A single tryptophan, set in a loop, gives this binding site its character. Around it lie tyrosines, small nonpolar strand residues, and acidic side chains with one arginine among them. The protein is a DUF1249 domain-containing protein from Zoogloea, and the sequence used may be one domain of it.

Target sequence: MKPGEKVLSLEANQAWAKRIYKKLLVVVPDLWEISEYGKSRVEGYGDLNLGVLVVAEGYRRIALSHYWKHDSGDMIPDPDMEIGVYREWEMAEALTYQDMYQYNDVYSGPDGQADRRYYLHCNAFLEKWLEALAEQGHLLRKEK

The binder was a small helical protein of 87 residues.

Starting binder: MTEEEKEEVKEEMMEVAKKLLKRNGFSEEEIEELMKELEEKIEGMSPNEAFNAILSFEARSLLEKGLNLFEIPQEERALRQALARLR

Co-folded model of the target and the binder:
């Protein structure tokens, strides 16, 4: 156990994942129907990109990201987060976080177990980010 | 990658799947039937196609047994390690 690592109960983790899922569906109501890619543009805010990375029965890994154009011409993610989504359980969780300075993999511990610090920080960020995206008016729907 | 190497990778991924089922309390008889079904399902697939099929099959098996899917991201990692095997 790492110093300073916060331990959550199974019930608290599941409740948190359910809150994140609900907030994710506000921004991405067609999560289970979008095939590969989506983009949301809101005037005054950065574009939000959605990528569908892994598709399995009742599970998806998706990526949500913003990109900036650096003065050099490079496109910089800020951030790019990969998210695991579970249909039957109505849960979502952060899997990775990446920006110009860092890459955090939540399940980078021994035998693929969660690093508790990354688990707490990445899920907290994801929840707040989804709230902000919703407030900004971002919305990703499958075209009717 | 040679055809023989592709089959070896698929066999390794099948062993990863078998271990997940064992960890989740499936009986030896259940596992034998499920692994036979999975082998038939991935017949003729490339390793990348098999990856998706195997992950979906495991997810379905867990759900049908009334189990959660929280091991799936870890399983994803284990299957990708098999795909990344060097020759």

The tryptophan is the target's W89. Its neighbours include the target's E88, Y86, M91 and E93, with Y59 and R61 on a nearby strand and D105, Y107 and D111 further along. Everything reported here is computation: a model built each complex and binding was predicted from those models, with nothing measured. Each variant was compared with the reference, the best design so far. For the starting binder, the model gave no placement that could be trusted, so its contacts are unknown.

The first variant was A59I/L69M. Position 59 is on the binder's helix 3, and position 69 is in the loop between helices 3 and 4. The variant was more likely to bind, by the model, and became the reference. I59 now packed against the target's Y59 and W89, while M69 lay against Y86, W89, M91 and E93. Both new side chains are bulky or flexible and nonpolar, which probably suited the aromatic surface, but the two changes were not separated.

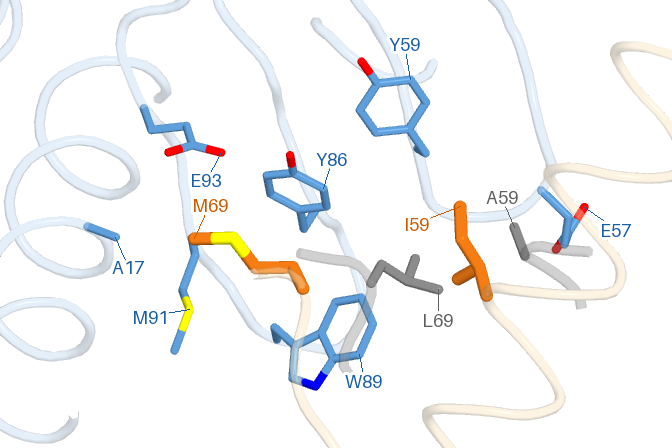
Binder changes L69M and A59I, with old side chains in gray, new ones in orange and target residues including Y59, Y86, W89, M91 and E93 in blue. Here and below, any dashes link polar atoms that lie close in one sampled model; a bond that most other predictions lack is treated as absent in the text.

Next came M69F/E76D. In the reference, M69 covered the target's Y86, W89, M91 and E93, and E76 on helix 4 hydrogen-bonded to Y59 and formed a salt bridge with R61. The variant ranked far lower, so M69 and E76 stayed. No reliable interface was modelled. Aspartate keeps the negative charge but is shorter, and phenylalanine is more rigid than methionine; either could have hurt.

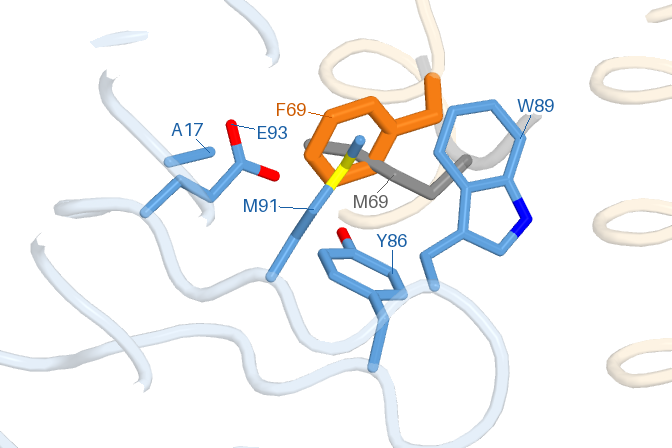
Binder change M69F beside the target's Y86, W89, M91 and E93.

I59F/L67E altered helix 3 and the loop after it. I59 had packed on the target's Y59 and W89, and L67 had hydrogen-bonded to W89 through its own backbone. The change was predicted to impair binding severely, and the reference was kept. With no dependable pose, the contacts could not say why; the larger ring at 59 may have fitted poorly, or the new charge at 67 may have been unwelcome.

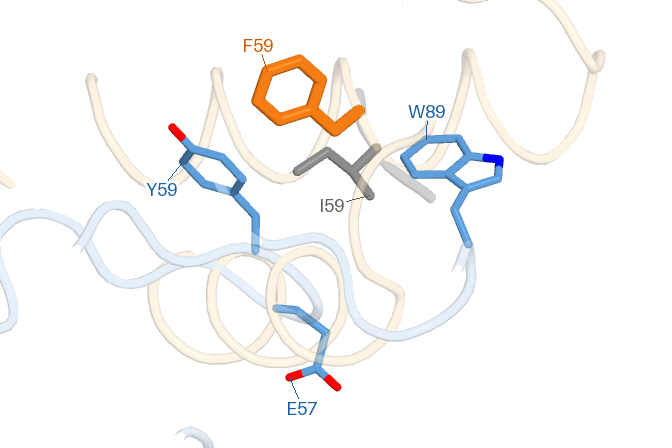
Binder change I59F, laid onto the earlier design's pose, near the target's E57, Y59 and W89.

The variant L63K/R80Y changed one residue on helix 3 and one on helix 4. L63 had rested on the target's E88 and W89, whereas R80 sat close to R61, a residue of like charge. The modelled interaction became much weaker, and neither change was carried forward. The model lost its confident placement. Trading a nonpolar side chain for a charged one may have cost packing on W89, but the role of R80Y remained open.

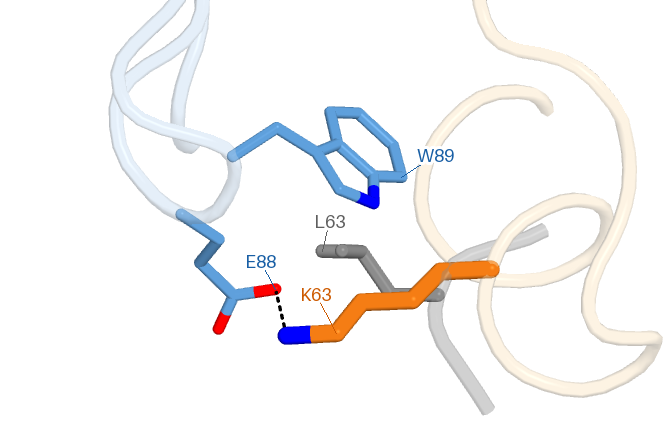
Binder change L63K beside the target's E88 and W89.

F70M was tested alone. In the binder's loop, F70 had packed against the target's G4, K6, L10, N13 and Q14. The variant was less likely to bind, by the model, so F70 remained. M70 made only slight contact with L10 and W89, and the neighbouring M69 no longer packed on E93. Methionine is nonpolar too, so the loss of the broad aromatic ring is a likely reason.

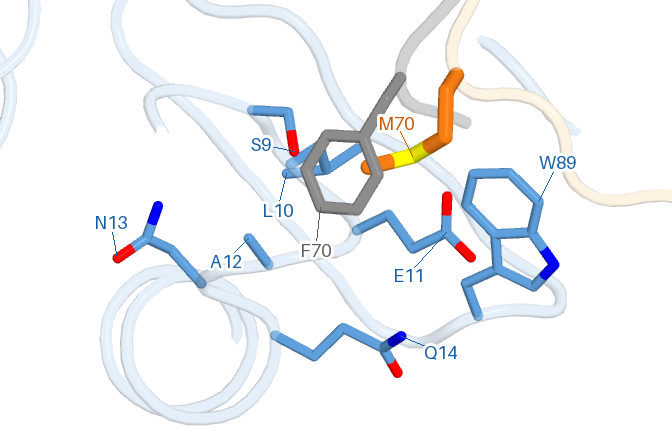
Binder change F70M near the target's L10, N13, Q14 and W89.

R23Q/F70I returned to that loop position and added a change on helix 1. R23 had made no lasting contact with the target; F70 still had the contacts just described. This variant ranked lower than the reference and was set aside. I70 held no steady contact, and M69 again lost its packing on E93. Isoleucine, like methionine, lacks an aromatic ring, which may explain the result, although R23Q was not tested separately.

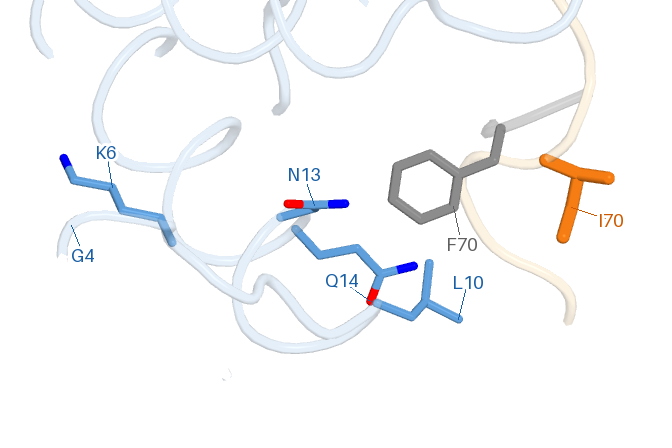
Binder change F70I near the target's G4, K6, L10, N13 and Q14.

In L20V/M69G, the helix 1 residue L20 had no steady contact with the target, while M69 covered Y86, W89, M91 and E93. The variant was predicted to diminish binding greatly, and the reference stood. No trustworthy pose remained. Glycine has no side chain with which to cover those target residues, a probable cause, though L20V may have contributed.

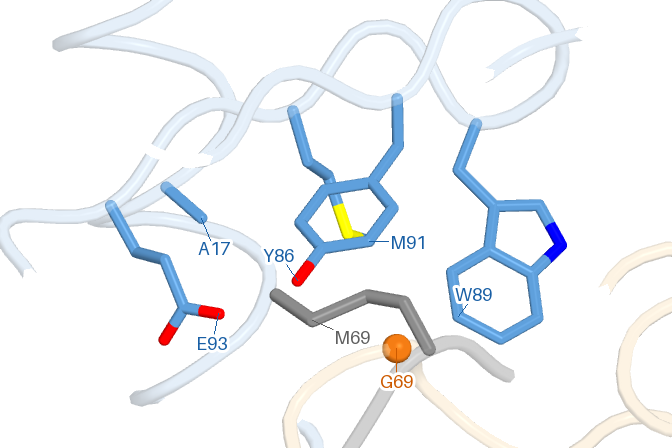
Binder change M69G beside the target's Y86, W89, M91 and E93.

S56P/E71L followed. On helix 3, S56 used its side chain to hydrogen-bond to the backbone of the target's E57 and also packed on that residue. E71, on helix 4, only brushed P3. The variant ranked far below the reference, which was retained. The binder could not be placed reliably. Proline cannot supply the serine's hydroxyl and tends to disturb helices, so S56P is a plausible culprit, but the pair was never split.

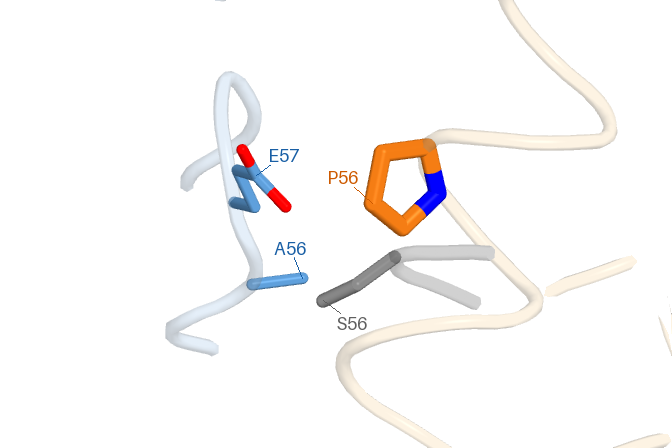
Binder change S56P near the target's A56 and E57.

Q74R was a single change on helix 4, where Q74 had touched the target's D111 and G112 only lightly. It was predicted to boost binding by a large margin, and R74 joined the reference. The arginine side chain hydrogen-bonded to the backbone of D111 and packed on D111 and G112, even as F70 gave up its contacts with G4 and K6. A longer, positively charged side chain probably suited this acidic edge.

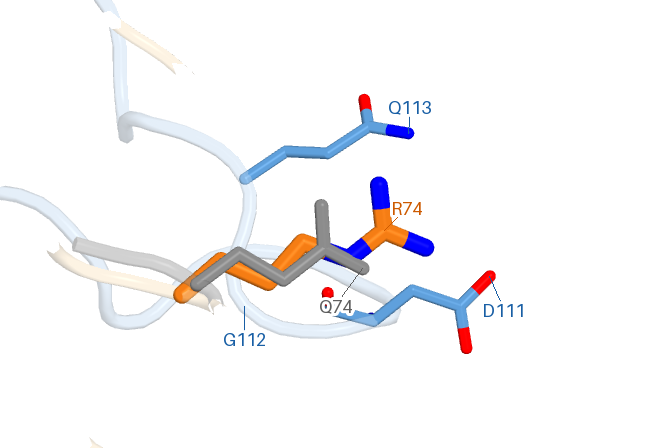
Binder change Q74R beside the target's D111, G112 and Q113.

L55K/L63Y put two changes on helix 3. L55 had packed on the target's A56 and Y59, and L63 on E88 and W89. The modelled interaction weakened greatly, so both leucines were kept. Yet K55 and Y63 retained the same target contacts as the residues they replaced; the only listed loss was I72's packing on Y59. The contacts therefore do not account for so large a drop. A charge in a nonpolar spot at 55 is one possible reason.

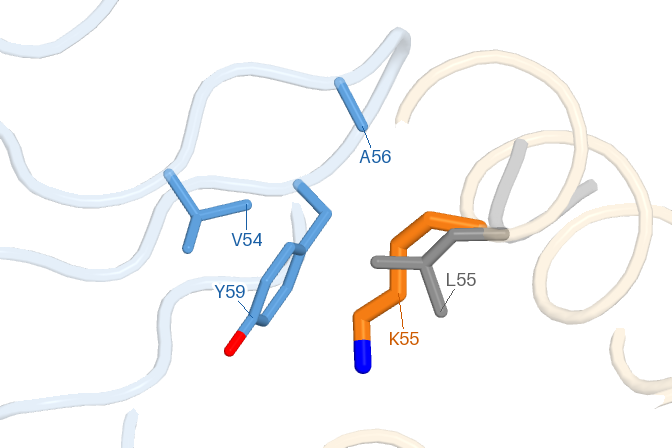
Binder change L55K near the target's V54, A56 and Y59.

M69N/F70L changed two adjacent loop residues. M69 lay over the target's Y86, W89, M91 and E93; F70 packed on L10, N13, Q14 and Y119. By the model, the variant was much less likely to bind, and it was not adopted. The binder shifted, neither new side chain held a steady contact, and I59, L62 and L67 lost their contacts with W89. Polar asparagine and ringless leucine may both have been poor substitutes here.

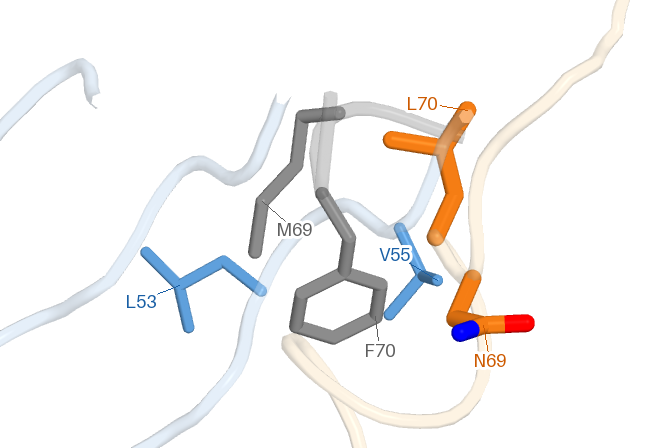
Binder changes F70L and M69N, with the old binder laid onto the new pose, near the target's L53 and V55.

A17M/L63Y paired a helix 1 residue that had no steady target contact with L63, which packed on the target's E88 and W89. The variant ranked higher and became the reference, carrying M17 and Y63 forward. Y63 kept the contacts with E88 and W89, M17 still touched nothing steadily, and I72 lost its packing on Y59. An aromatic ring may suit W89, but the gain cannot be assigned to either change. Since L63Y had also been present beside L55K, this result shifted suspicion for that earlier drop towards K55.

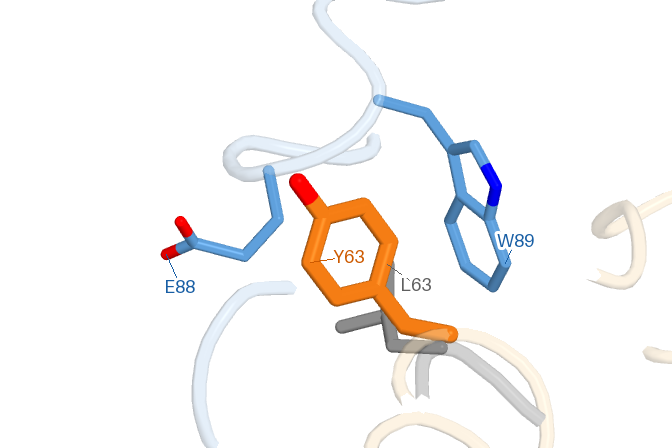
Binder change L63Y beside the target's E88 and W89.

L67A isolated the loop position whose backbone hydrogen-bonded to the target's W89. Predicted binding was essentially unchanged, and L67 was kept. A67 made the same backbone hydrogen bond, while I72 gained packing on Y59 and W89. The likely reason is simple: the contact did not depend on the leucine side chain.

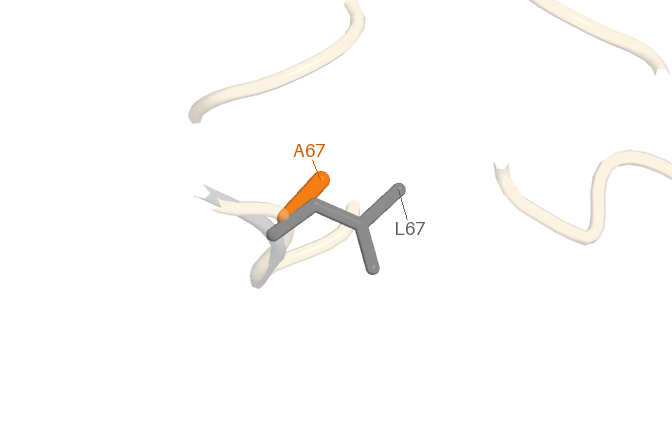
Binder change L67A, with no target residue close enough to be drawn.

I59L/L67F revisited both positions together. I59 packed on the target's Y59 and W89, and L67 still offered its backbone to W89. The variant was predicted to bind far less well, leaving the reference as it was. No confident interface was found. Leucine is about as large and as nonpolar as isoleucine, so those properties alone cannot explain the drop; side-chain shape at 59 or the bulky ring at 67 may have mattered.

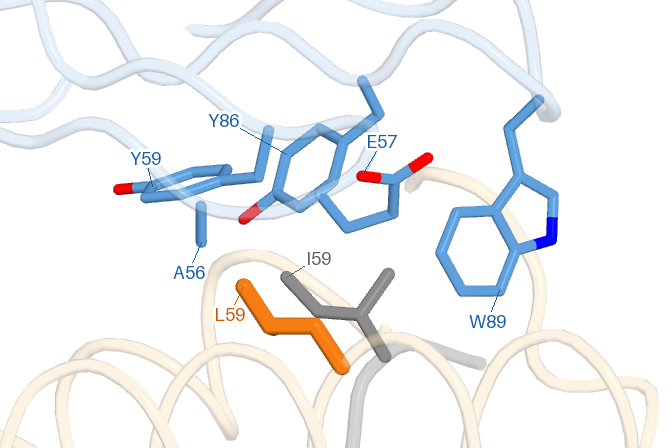
Binder change I59L, laid onto the earlier design's pose, near the target's Y59, Y86 and W89.

P73V/E76F altered helix 4. P73 had packed on the target's L95 and Y107, while E76 hydrogen-bonded to Y59 and paired its charge with R61. The modelled interaction became far weaker, and the change was dropped. The pose was no longer credible. Phenylalanine cannot form a salt bridge with R61, a likely part of the loss, but the share due to P73V is unknown.

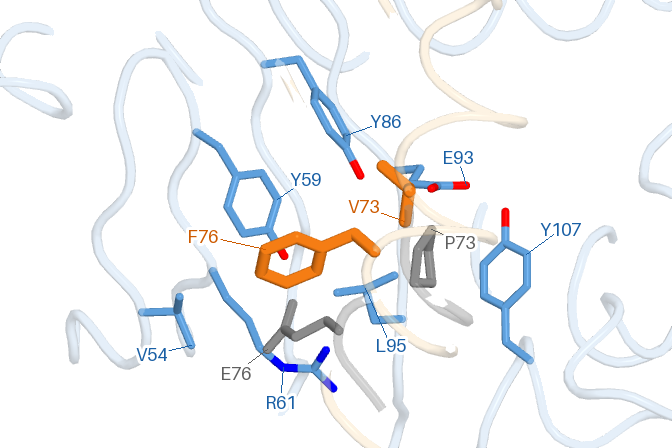
Binder changes P73V and E76F, laid onto the earlier design's pose, near the target's Y59, R61, L95 and Y107.

In R74L/E76D, R74 had hydrogen-bonded to the backbone of the target's D111 and packed on D111 and G112, and E76 had its links to Y59 and R61. The variant ranked far lower, so R74 and E76 stayed. The binder moved: L74 packed instead on A114, R116 and Y119, D76 held no steady contact, and I59 and Y63 came away from W89. Leucine lacks arginine's charge and hydrogen-bonding groups, and aspartate is shorter than glutamate; both may have loosened the original placement.

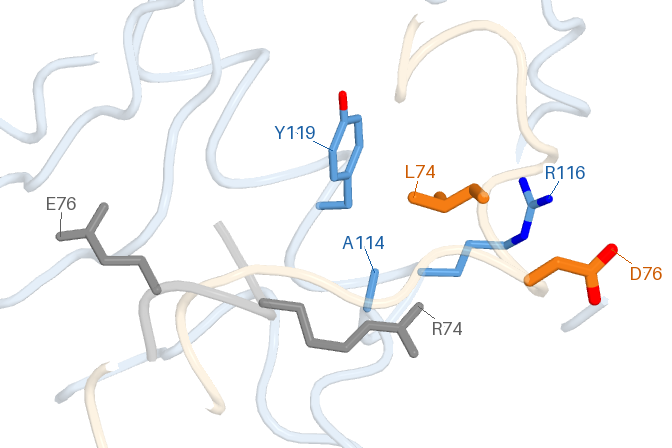
Binder changes R74L and E76D, with the old binder laid onto the new pose, near the target's A114, R116 and Y119.

R80N was a lone change on helix 4, where R80 sat near the target's like-charged R61. It was predicted to impair binding strongly, and R80 was retained. N80 made no steady contact, the pose shifted, and P73 lost its packing on L95 and Y107. Relieving a repulsion might have been expected to help, so the contacts leave this result unexplained.

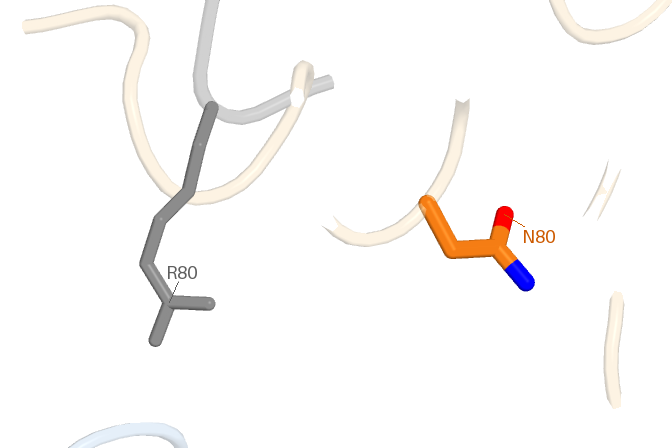
Binder change R80N, with the old binder laid onto the new pose and no target residue close enough to be drawn.

The best design overall was the A17M/L63Y variant, which also carried A59I, L69M and Q74R. It was predicted to bind far better than the starting binder, with a confidently modelled interface.

Final binder: MTEEEKEEVKEEMMEVMKKLLKRNGFSEEEIEELMKELEEKIEGMSPNEAFNAILSFEIRSLYEKGLNMFEIPREERALRQALARLR

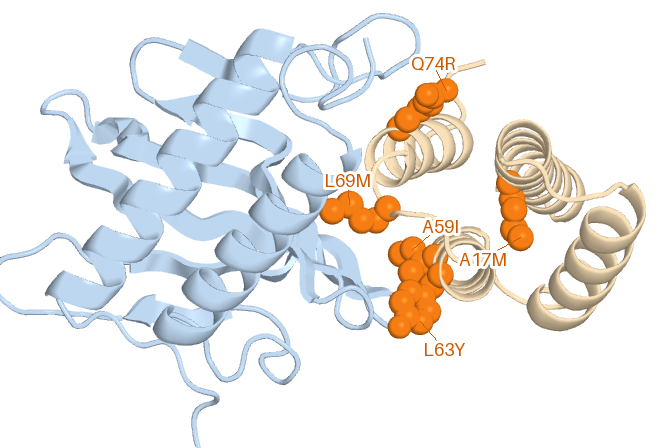
The whole final complex, with the target in pale blue, the binder in pale orange and the side chains that differ from the start as orange spheres.

The predictions favored a binder that covered W89 from several sides. On helix 3, that meant isoleucine at 59, where phenylalanine and leucine both failed in paired changes, and an aromatic or nonpolar residue at 63, with tyrosine in the best design. Leucine at 55 and serine at 56 also appeared worth keeping, though lysine and proline there were tested only alongside other changes. In the loop, methionine at 69 outlasted phenylalanine, glycine and asparagine, again always in pairs. Phenylalanine at 70 had firmer support: methionine alone was worse, and isoleucine and leucine fared no better in combination. Position 67 tolerated alanine because its backbone made the contact; glutamate and phenylalanine there remained unresolved.

Helix 4 called for charge in the right places. Arginine at 74 had the clearest support, reaching the D111 edge, while glutamate at 76 matched R61 and Y59; every variant that shortened it or removed its charge did much worse, always with a partner change. Arginine at 77, never varied, formed a salt bridge with the target's D105. Arginine at 80 was favored despite its closeness to R61, for reasons the contacts did not reveal. Proline at 73 packed on L95 and Y107, but its value was not isolated. The predictions advised against losing nonpolar cover over W89, giving up the ring at 70, or disturbing the charged contacts of helix 4.